The target is an HTH hxlR-type domain-containing protein, and the binder is a 74-residue minibinder.

Target sequence: MEKAKGTRSADADGAGAEQHHPAACDGALSKAFSFLGKRWNGVILATLQHGPLGFAELRRAVEGISDSVLSERLSELSAAGLAHREVEPGPPVTVRYRLTPDGTALMPILSELAGWASRHLPDTPTARRGGRG

Starting binder sequence: SNLSFEERLQEARNTARDGFREGLMTEGQYVTFRSEFDRIEEIYENGDEDEDPEYMLYIAKLLILILIEERKNQ

Predicted structure:
């Protein structure tokens, strides 16, 4: 079974949003919040940009993430079609995660977003509080 | 700064509302921002183990500004 059911159709719910106020949420923006608003998603994808990794390798590379949060994020990224869980045969059988083509294509977009934020937002809320007051 | 979280959240709500009033976002986008601000407020008030309302507010402000900036450049 492919993991792609519903994953590529990010805007299906948004297509009906204009019919009856107030049920008119924007599906694409809602998915952007679901992805961008979760602290670890971008870091996990950036880490996988360097090649496939197992769970323990990811856990070590993404500082501060717990096992339960990492497991949840990987499941969500796989359901979104951005990462793919692979079972590699051989002794021992191993599990690795890699970016899908969509996940790979997303990385330059995230880099542009970070650059835009750096140019147009004066500070981050936490960095500013830790700096000078 | 001296602004409370609630004041910063209200600033973001006002920015989205003004952008919508100026035709810089669709109604669906505006409704989505309002829903997200409500969710951010709930998380701030009740706490959550995995979600950080400061980070969520930052992302919401970012997306508002991107949408407004894109429409102004049309």
């Amino acid at each position: 079974m492919e993991k792609a059911k519903g994953t590529r159709s990010a805007d299906a719910d948004g297509a009906g949003a204009e019919q009856h106020h107030p049920a008119a949420c924007d599906g694409a923006l809602s998915k952007a919040f679901s992805f961008l608003g979760k602290r670890w998603n971008g870091v996990i994808l950036a880490t996988l940009q360097h090649g496939p990794l197992g769970f323990a390798e990811l856990r070590r590379a993404v500082e501060g993430i717990s096992d339960s949060v990492l497991s949840e994020r990987l499941s969500e990224l796989s359901a979104a079609g951005l990462a793919h869980r692979e079972v590699e045969p051989g002794p021992p059988v191993t599990v690795r995660y890699r970016l899908t083509p969509d996940g790979t294509a997303l990385m330059p977009i995230l880099s542009e977003l970070a650059g835009w934020a750096s140019r147009h937002l004066p500070d981050t809320p936490t960095a500013r509080r830790g700096g000078r007051g | 700064s001296n602004l409370s979280f609630e004041e910063r959240l209200q600033e973001a709500r006002n920015t989205a509302r003004d952008g919508f009033r100026e035709g810089l976002m669709t109604e669906g986008q505006y409704v989505t921002f309002r829903s997200e601000f409500d969710r951010i407020e709930e998380i701030y008030e009740n706490g959550d183990e995995d979600e950080d309302p400061e980070y969520m507010l930052y992302i919401a402000k970012l997306l508002i500004l991107i949408l407004i900036e894109e429409r102004k450049n049309q």

Every structure and every outcome below is a model's computed opinion of the interface; nothing here was measured in a lab.

The first round combined V31->F + E36->R + L62->Y. Predicted binding affinity following these substitutions turned out far lower, so the starting design remained the parent sequence. In the parent, V31 and E36 sat on the binder's helix 2, against the target's C25 and F33 respectively. L62, on helix 3, nestled among the target's L113, W116, A117 and L121. With all three changed, the model could no longer place the binder with confidence. Tyrosine is bulkier than leucine and carries a polar hydroxyl, which may suit that greasy pocket poorly, but the three effects can't be separated.

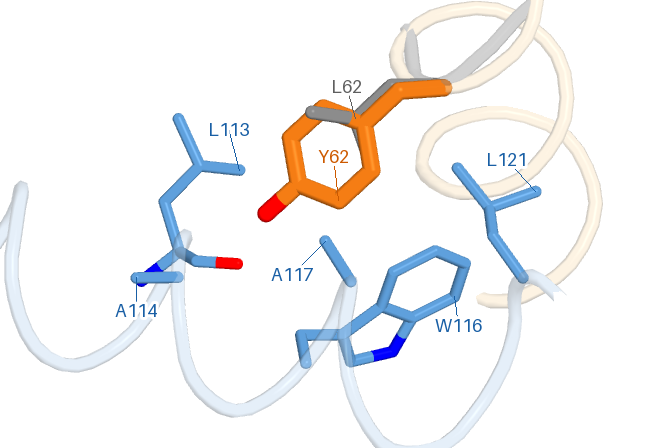
L62->Y, with the old side chain in gray, the new one in orange and the target's L113, A114, W116, A117 and L121 in blue; the variant is laid onto the earlier design's pose. Throughout, dashed lines are the polar contacts of just the one model drawn; the text follows the consensus of the predictions, so the two can differ.

The next round changed helix 3 alone, with L62->W + L63->F + I66->F. Bearing these substitutions, the binder was predicted to bind the target less strongly, and the parent sequence stayed put. L62 had filled the same pocket as before, L63 had rested on the target's L29 and F33, and I66 had leaned on W116. All three replacements are hydrophobic, so greasiness wasn't lost. They are larger, though, and crowding is a plausible reason that the predicted placement became unreliable.

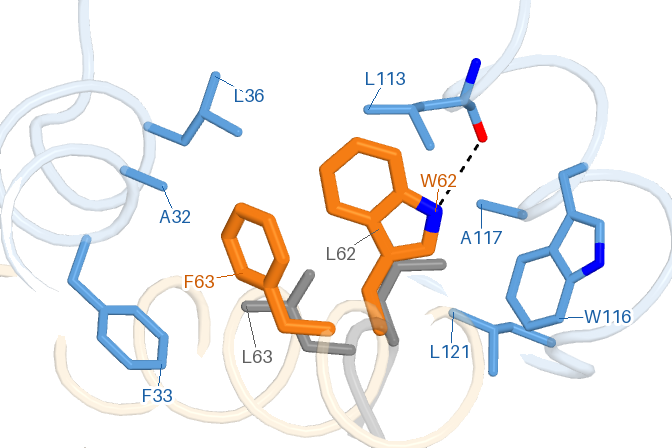
L62->W and L63->F, shown with the target's A32, F33, L36, L113, W116, A117 and L121.

Then came a single substitution near the end of helix 3, E69->D. Should it be made, the model expected recognition of the target to continue essentially unaltered, and it was not carried forward. E69 had packed against the target's W116; the aspartate only grazed it. Aspartate keeps the negative charge but is one carbon shorter, which probably explains the looser contact. The prediction suggests that this contact was not carrying much of the binding.

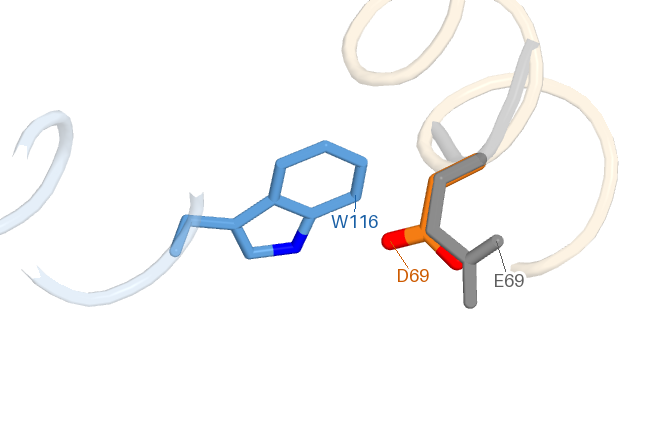
E69->D beside the target's W116, with the old binder laid onto the new pose.

The following round tried V31->L + F33->M + Y55->M. Together they made predicted binding far weaker, and the parent sequence was kept. On helix 2, V31 had touched the target's C25, while the binder's F33 had packed on the target's L29 and its own F33. On helix 3, the side chain of Y55 had hydrogen-bonded to the backbone of L36 and covered G37 and R39. Methionine can't replace that hydrogen bond or the aromatic ring, a likely cost at position 55, though the other two changes may have contributed. No dependable pose emerged.

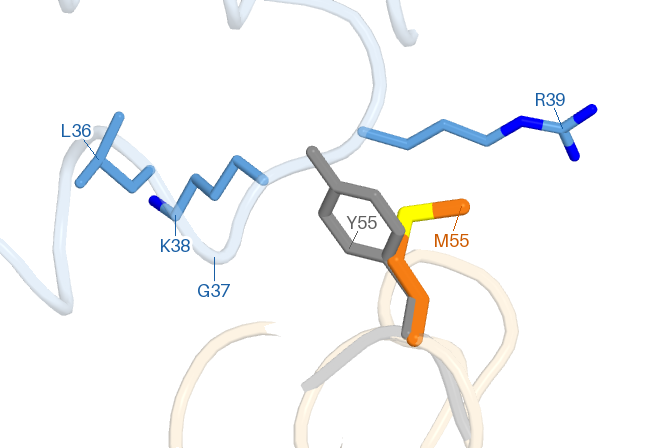
Y55->M near the target's L36, G37, K38 and R39, with the variant laid onto the earlier design's pose.

Next, the loop between helices 2 and 3 received D50->S. Predicted binding affinity following this substitution turned out higher, and S50 joined the parent sequence. D50 had packed on the target's V69 while sitting close to E72, another negative charge. S50 kept the V69 contact, and its backbone formed a hydrogen bond to R73. Since this was the only change, the gain belongs to it; relief from the repulsion between two acids is the simplest inference.

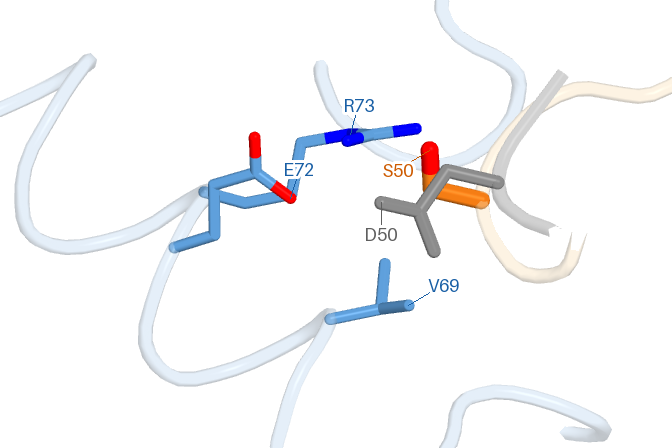
D50->S with the target's V69, E72 and R73.

Four substitutions followed: F20->M + Y30->R + E36->M + D52->E. Bearing them, the binder was predicted to bind the target with roughly unchanged strength, and none was retained. Positions 20 and 30 had no steady contact before or after. M36 reached the target's L29 as well as F33, and E52 preserved the loop's salt bridge with R39, as expected when one acid replaces another. Elsewhere, I40 and M56 gained contact with the target's F33, while T32 and the binder's F33 lost theirs and S50 let go of V69. These shifts may have offset one another.

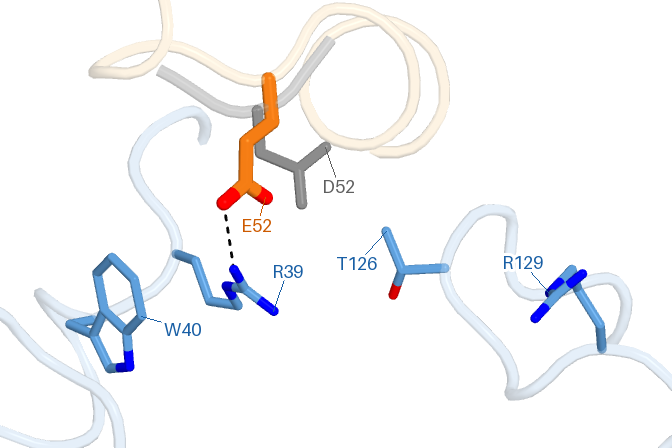
D52->E with the target's R39, W40, T126 and R129.

The round after that paired one helix 2 change with two on helix 3: E27->H + Y58->K + A60->L. Should these be made, recognition of the target was predicted to deteriorate severely, so the parent sequence stood. E27 had no steady contact. Y58 had packed on the target's L121, T124 and P125, its side chain also bonding to the backbone of L121, and A60 had fitted against F33. Lysine has no aromatic ring to lay on P125, and leucine is bulkier than alanine; either could hurt. The model found no trustworthy placement for the trio.

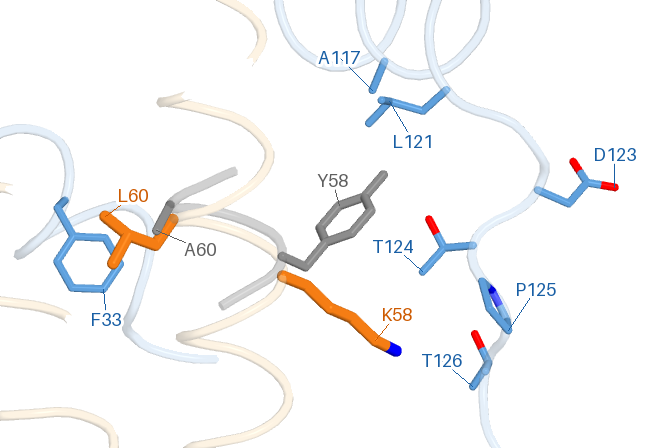
Y58->K and A60->L with the target's F33, A117, L121, D123, T124, P125 and T126.

Position 27 was then changed by itself, with E27->Q. This made predicted binding no different to any meaningful degree, and glutamate was retained in the parent sequence. Neither side chain had a steady contact with the target, which fits the flat result even though a negative charge was removed. One change did appear at a distance: Y58 lost its hydrogen bond to the backbone of L121, apparently at little cost.

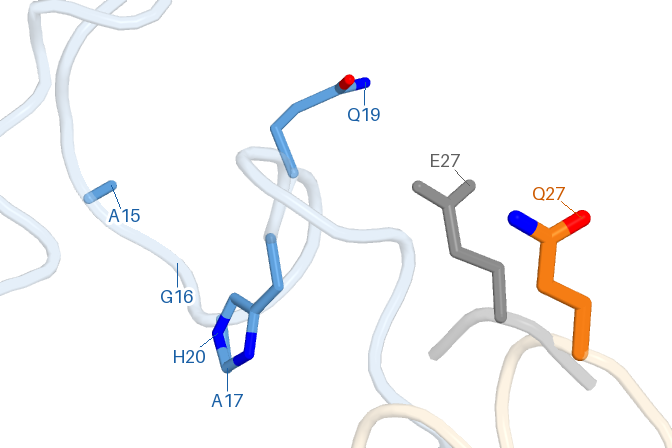
E27->Q with the target's A15, G16, A17, Q19 and H20.

Also on helix 2, the next substitution was G28->S. Predicted binding affinity following it turned out about the same, and glycine stayed. G28 had only brushed the target's D26, whereas S28 packed on it and formed a hydrogen bond between the two backbones. E69 also regained W116, but Y58 again lost its bond to L121. More contacts did not translate into a better prediction, perhaps because the gains and the loss balanced.

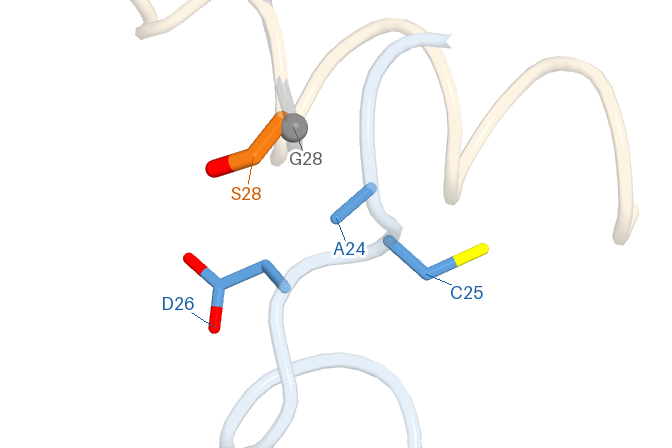
G28->S with the target's A24, C25 and D26.

The following set was F20->L + F33->L + E49->I + E51->M. Bearing these substitutions, the binder was predicted to bind the target far less strongly, and the parent sequence was unchanged. F20 had made no steady contact, and the binder's F33 had packed on the target's L29 and F33. In the loop, E49 had hydrogen-bonded to S66 and S68 while resting on V69, and E51 had lightly touched G37 and K38. Isoleucine has no polar group to renew the E49 bonds, a probable contributor. The predicted pose was no longer reliable, and the culprit can't be singled out.

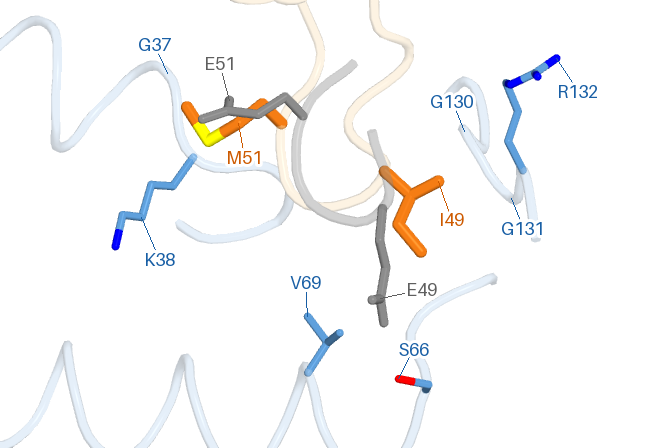
E49->I and E51->M with the target's G37, K38, S66, V69, G130, G131 and R132.

Position 55 came up again, alone this time, with Y55->I. Should this be made, recognition of the target was predicted to deteriorate sharply, leaving tyrosine in the parent sequence. Y55 had been lying across the target's G37, K38 and R39. Isoleucine is hydrophobic but smaller and not aromatic, so it probably can't cover the same surface. This one change was enough to cost the model its confident placement.

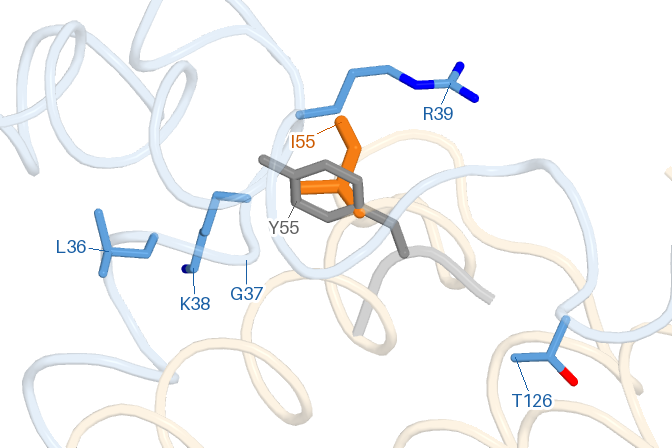
Y55->I with the target's L36, G37, K38, R39 and T126.

Another trio spanned helices 2 and 3: E36->L + M56->R + E70->L. It made predicted binding far weaker and was set aside. E36 had packed on the target's F33, M56 had made slight contact with G37, and E70 had none that was steady. The set removes two acids and adds a base, on a binder that faces the basic K38 and R39, so the shift in charge may have hurt. With no firm pose to inspect, that remains a guess.

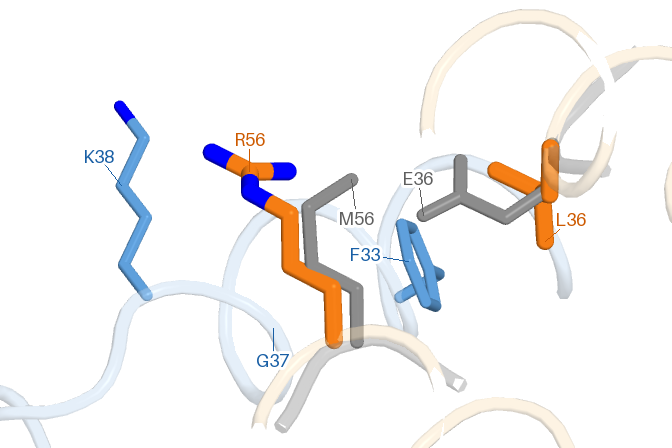
E36->L and M56->R with the target's F33, G37 and K38.

The next combination was V31->N + F37->L + Y55->W. Predicted binding affinity following these substitutions turned out far higher, and all three entered the parent sequence. V31 had lacked a steady contact; the side chain of N31 hydrogen-bonded to the backbone of the target's A24, and the residue packed on C25. W55 held G37 and R39 and bonded through its side chain to the backbone of L36. Position 37 touched nothing steadily either way. E69 gained W116, while S50 lost V69 and Y58 lost its L121 bond. The new polar contact and the large aromatic are both plausible sources of the gain, but they arrived together.

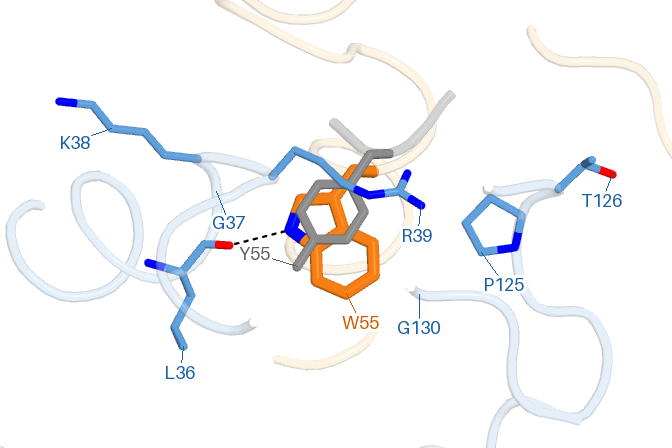
Y55->W with the target's L36, G37, K38, R39, P125, T126 and G130.

Four more changes followed: R21->E + S35->M + D48->E + R71->K. Bearing them, the binder was predicted to bind the target more strongly, and all four were carried forward. Only position 35, on helix 2, changed its contacts: S35 had none that was steady, and M35 packed on the target's C25. A longer, greasier side chain meeting cysteine is a sensible explanation, yet the other three were never tested apart from it. D48->E and R71->K preserve charge; R21->E reverses it.

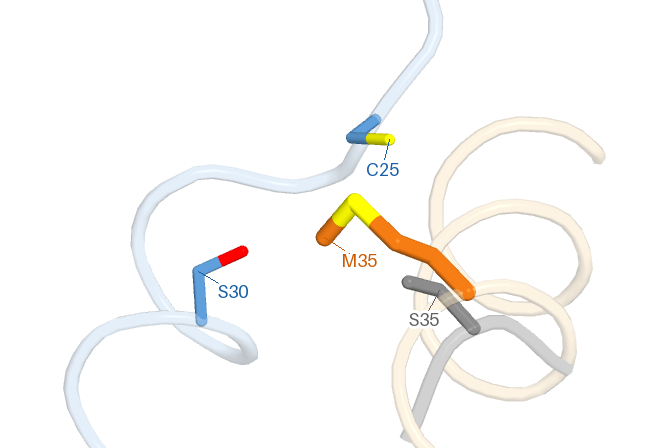
S35->M with the target's C25 and S30.

Then E21->D + G28->K + L62->F + E69->F were combined. Should these be made, recognition of the target was predicted to deteriorate greatly, and the parent sequence was kept. Here the model still gave a readable interface. K28 bonded through its side chain to the backbone of A23 and packed on A24, C25 and D26. F62 kept all four of leucine's partners, F69 still packed on W116, and I59 added G37. D21, like E21, made no steady contact. The contacts therefore don't explain the drop.

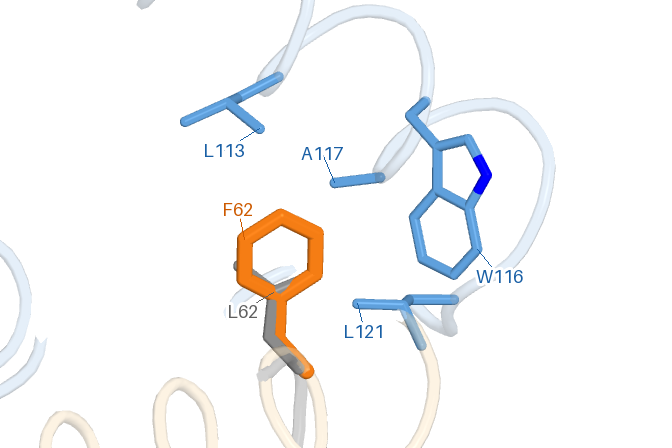
L62->F with the target's L113, W116, A117 and L121.

The next trio was M35->K + E36->D + S50->D. It made predicted binding far weaker, and all three were dropped. M35 had packed on C25, E36 on the target's F33, and the backbone of S50 had bonded to R73. Lysine puts a charge where a greasy side chain had been, and D50 returns an acid to the neighborhood of E72. Either might matter, but the model offered no settled pose.

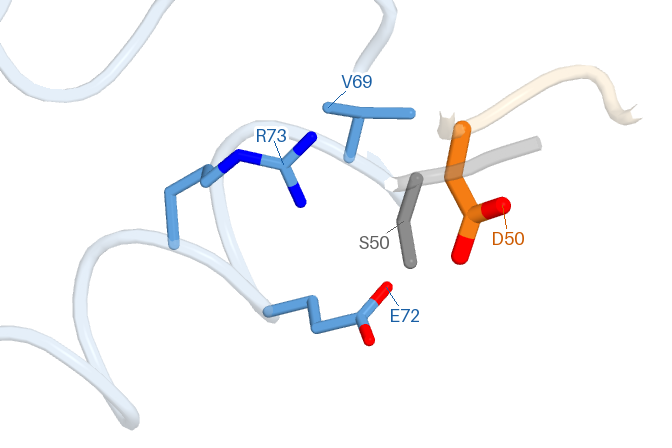
S50->D, from the three-substitution variant, with the target's V69, E72 and R73.

S50->D was also tried alone. Predicted binding affinity following it turned out lower, so serine stayed in the parent sequence. D50 packed on V69 but again sat near the like-charged E72, and the backbone bond to R73 was gone. W55 also lost its contact with P125. This mirrors the earlier gain from the opposite change, which supports charge repulsion as the reason.

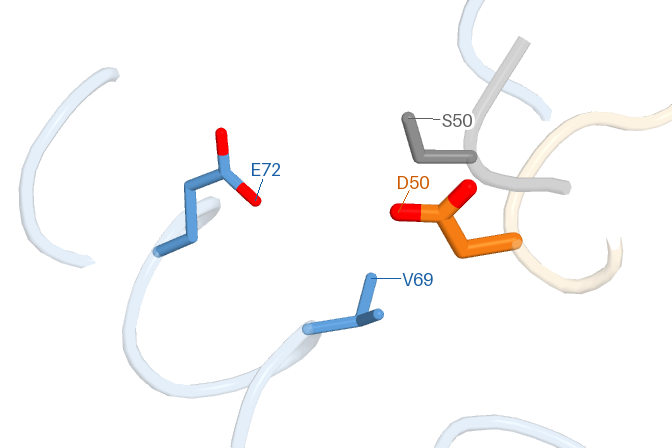
S50->D as a single substitution, with the target's V69 and E72.

At the start of helix 3, E54->I was tested next. Bearing this substitution, the binder was predicted to bind the target less strongly, and glutamate was retained. Both residues packed on the target's P125, so the listed contacts don't account for the loss. Isoleucine does remove a negative charge, which may matter, but no contact shows how.

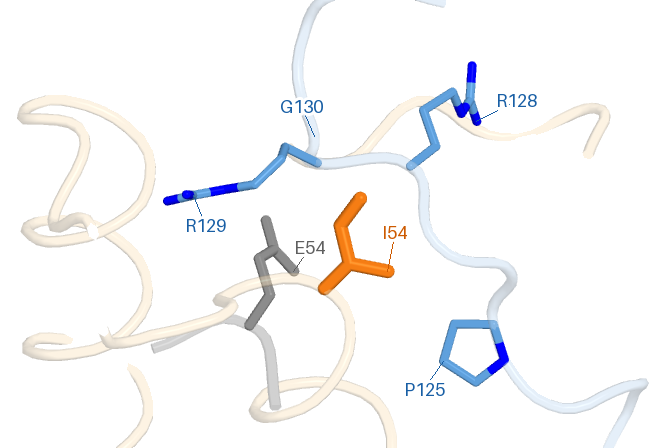
E54->I with the target's P125, R128, R129 and G130.

The best design overall was the parent sequence that emerged from the round introducing M35. It carries D50->S + V31->N + F37->L + Y55->W + R21->E + S35->M + D48->E + R71->K, and it was predicted to bind far more strongly than the starting design.

Best binder sequence: SNLSFEERLQEARNTARDGFEEGLMTEGQYNTFRMELDRIEEIYENGEESEDPEWMLYIAKLLILILIEEKKNQ

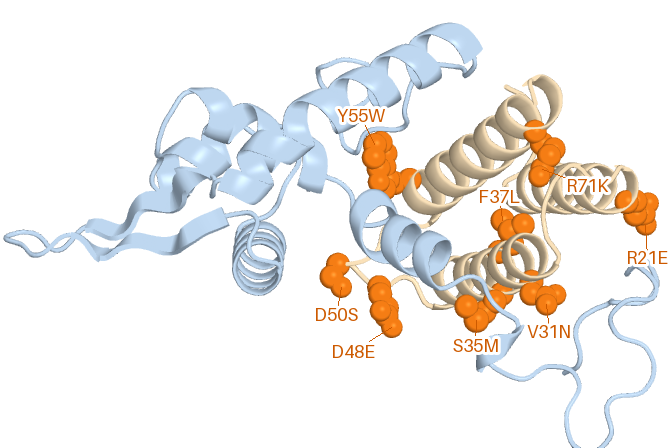
The whole final complex, with the target in pale blue, the binder in pale orange and the side chains that differ from the start as orange spheres.

What does this target seem to want? The predictions favor a large aromatic at binder position 55, able to cover G37 and R39 and to bond with the backbone of L36. Isoleucine alone failed badly there, methionine failed in company, and tryptophan came with a large gain. Position 50 has the clearest lesson: small, uncharged serine is favored over aspartate, which sits too near E72.

Helix 3 should offer leucine at 62 to the pocket formed by L113, W116, A117 and L121. Every aromatic tried there came in a losing set, though never alone. L63, I66, Y58 and A60 are also best left in place, with the same caveat. On helix 2, asparagine at 31 and methionine at 35 look promising around A24 and C25, while F33 is worth keeping against the target's L29 and F33; all three rest on combined changes.

Acids deserve placement by neighborhood. One at position 52 pairs with R39, and glutamate is favored over isoleucine at 54, for reasons the contacts leave open. Positions 27, 28 and 69 tolerated the mild single changes tried. What the predictions warn against is an acid beside E72, the loss of the aromatic at 55, and, more tentatively, extra bulk in the helix 3 pocket.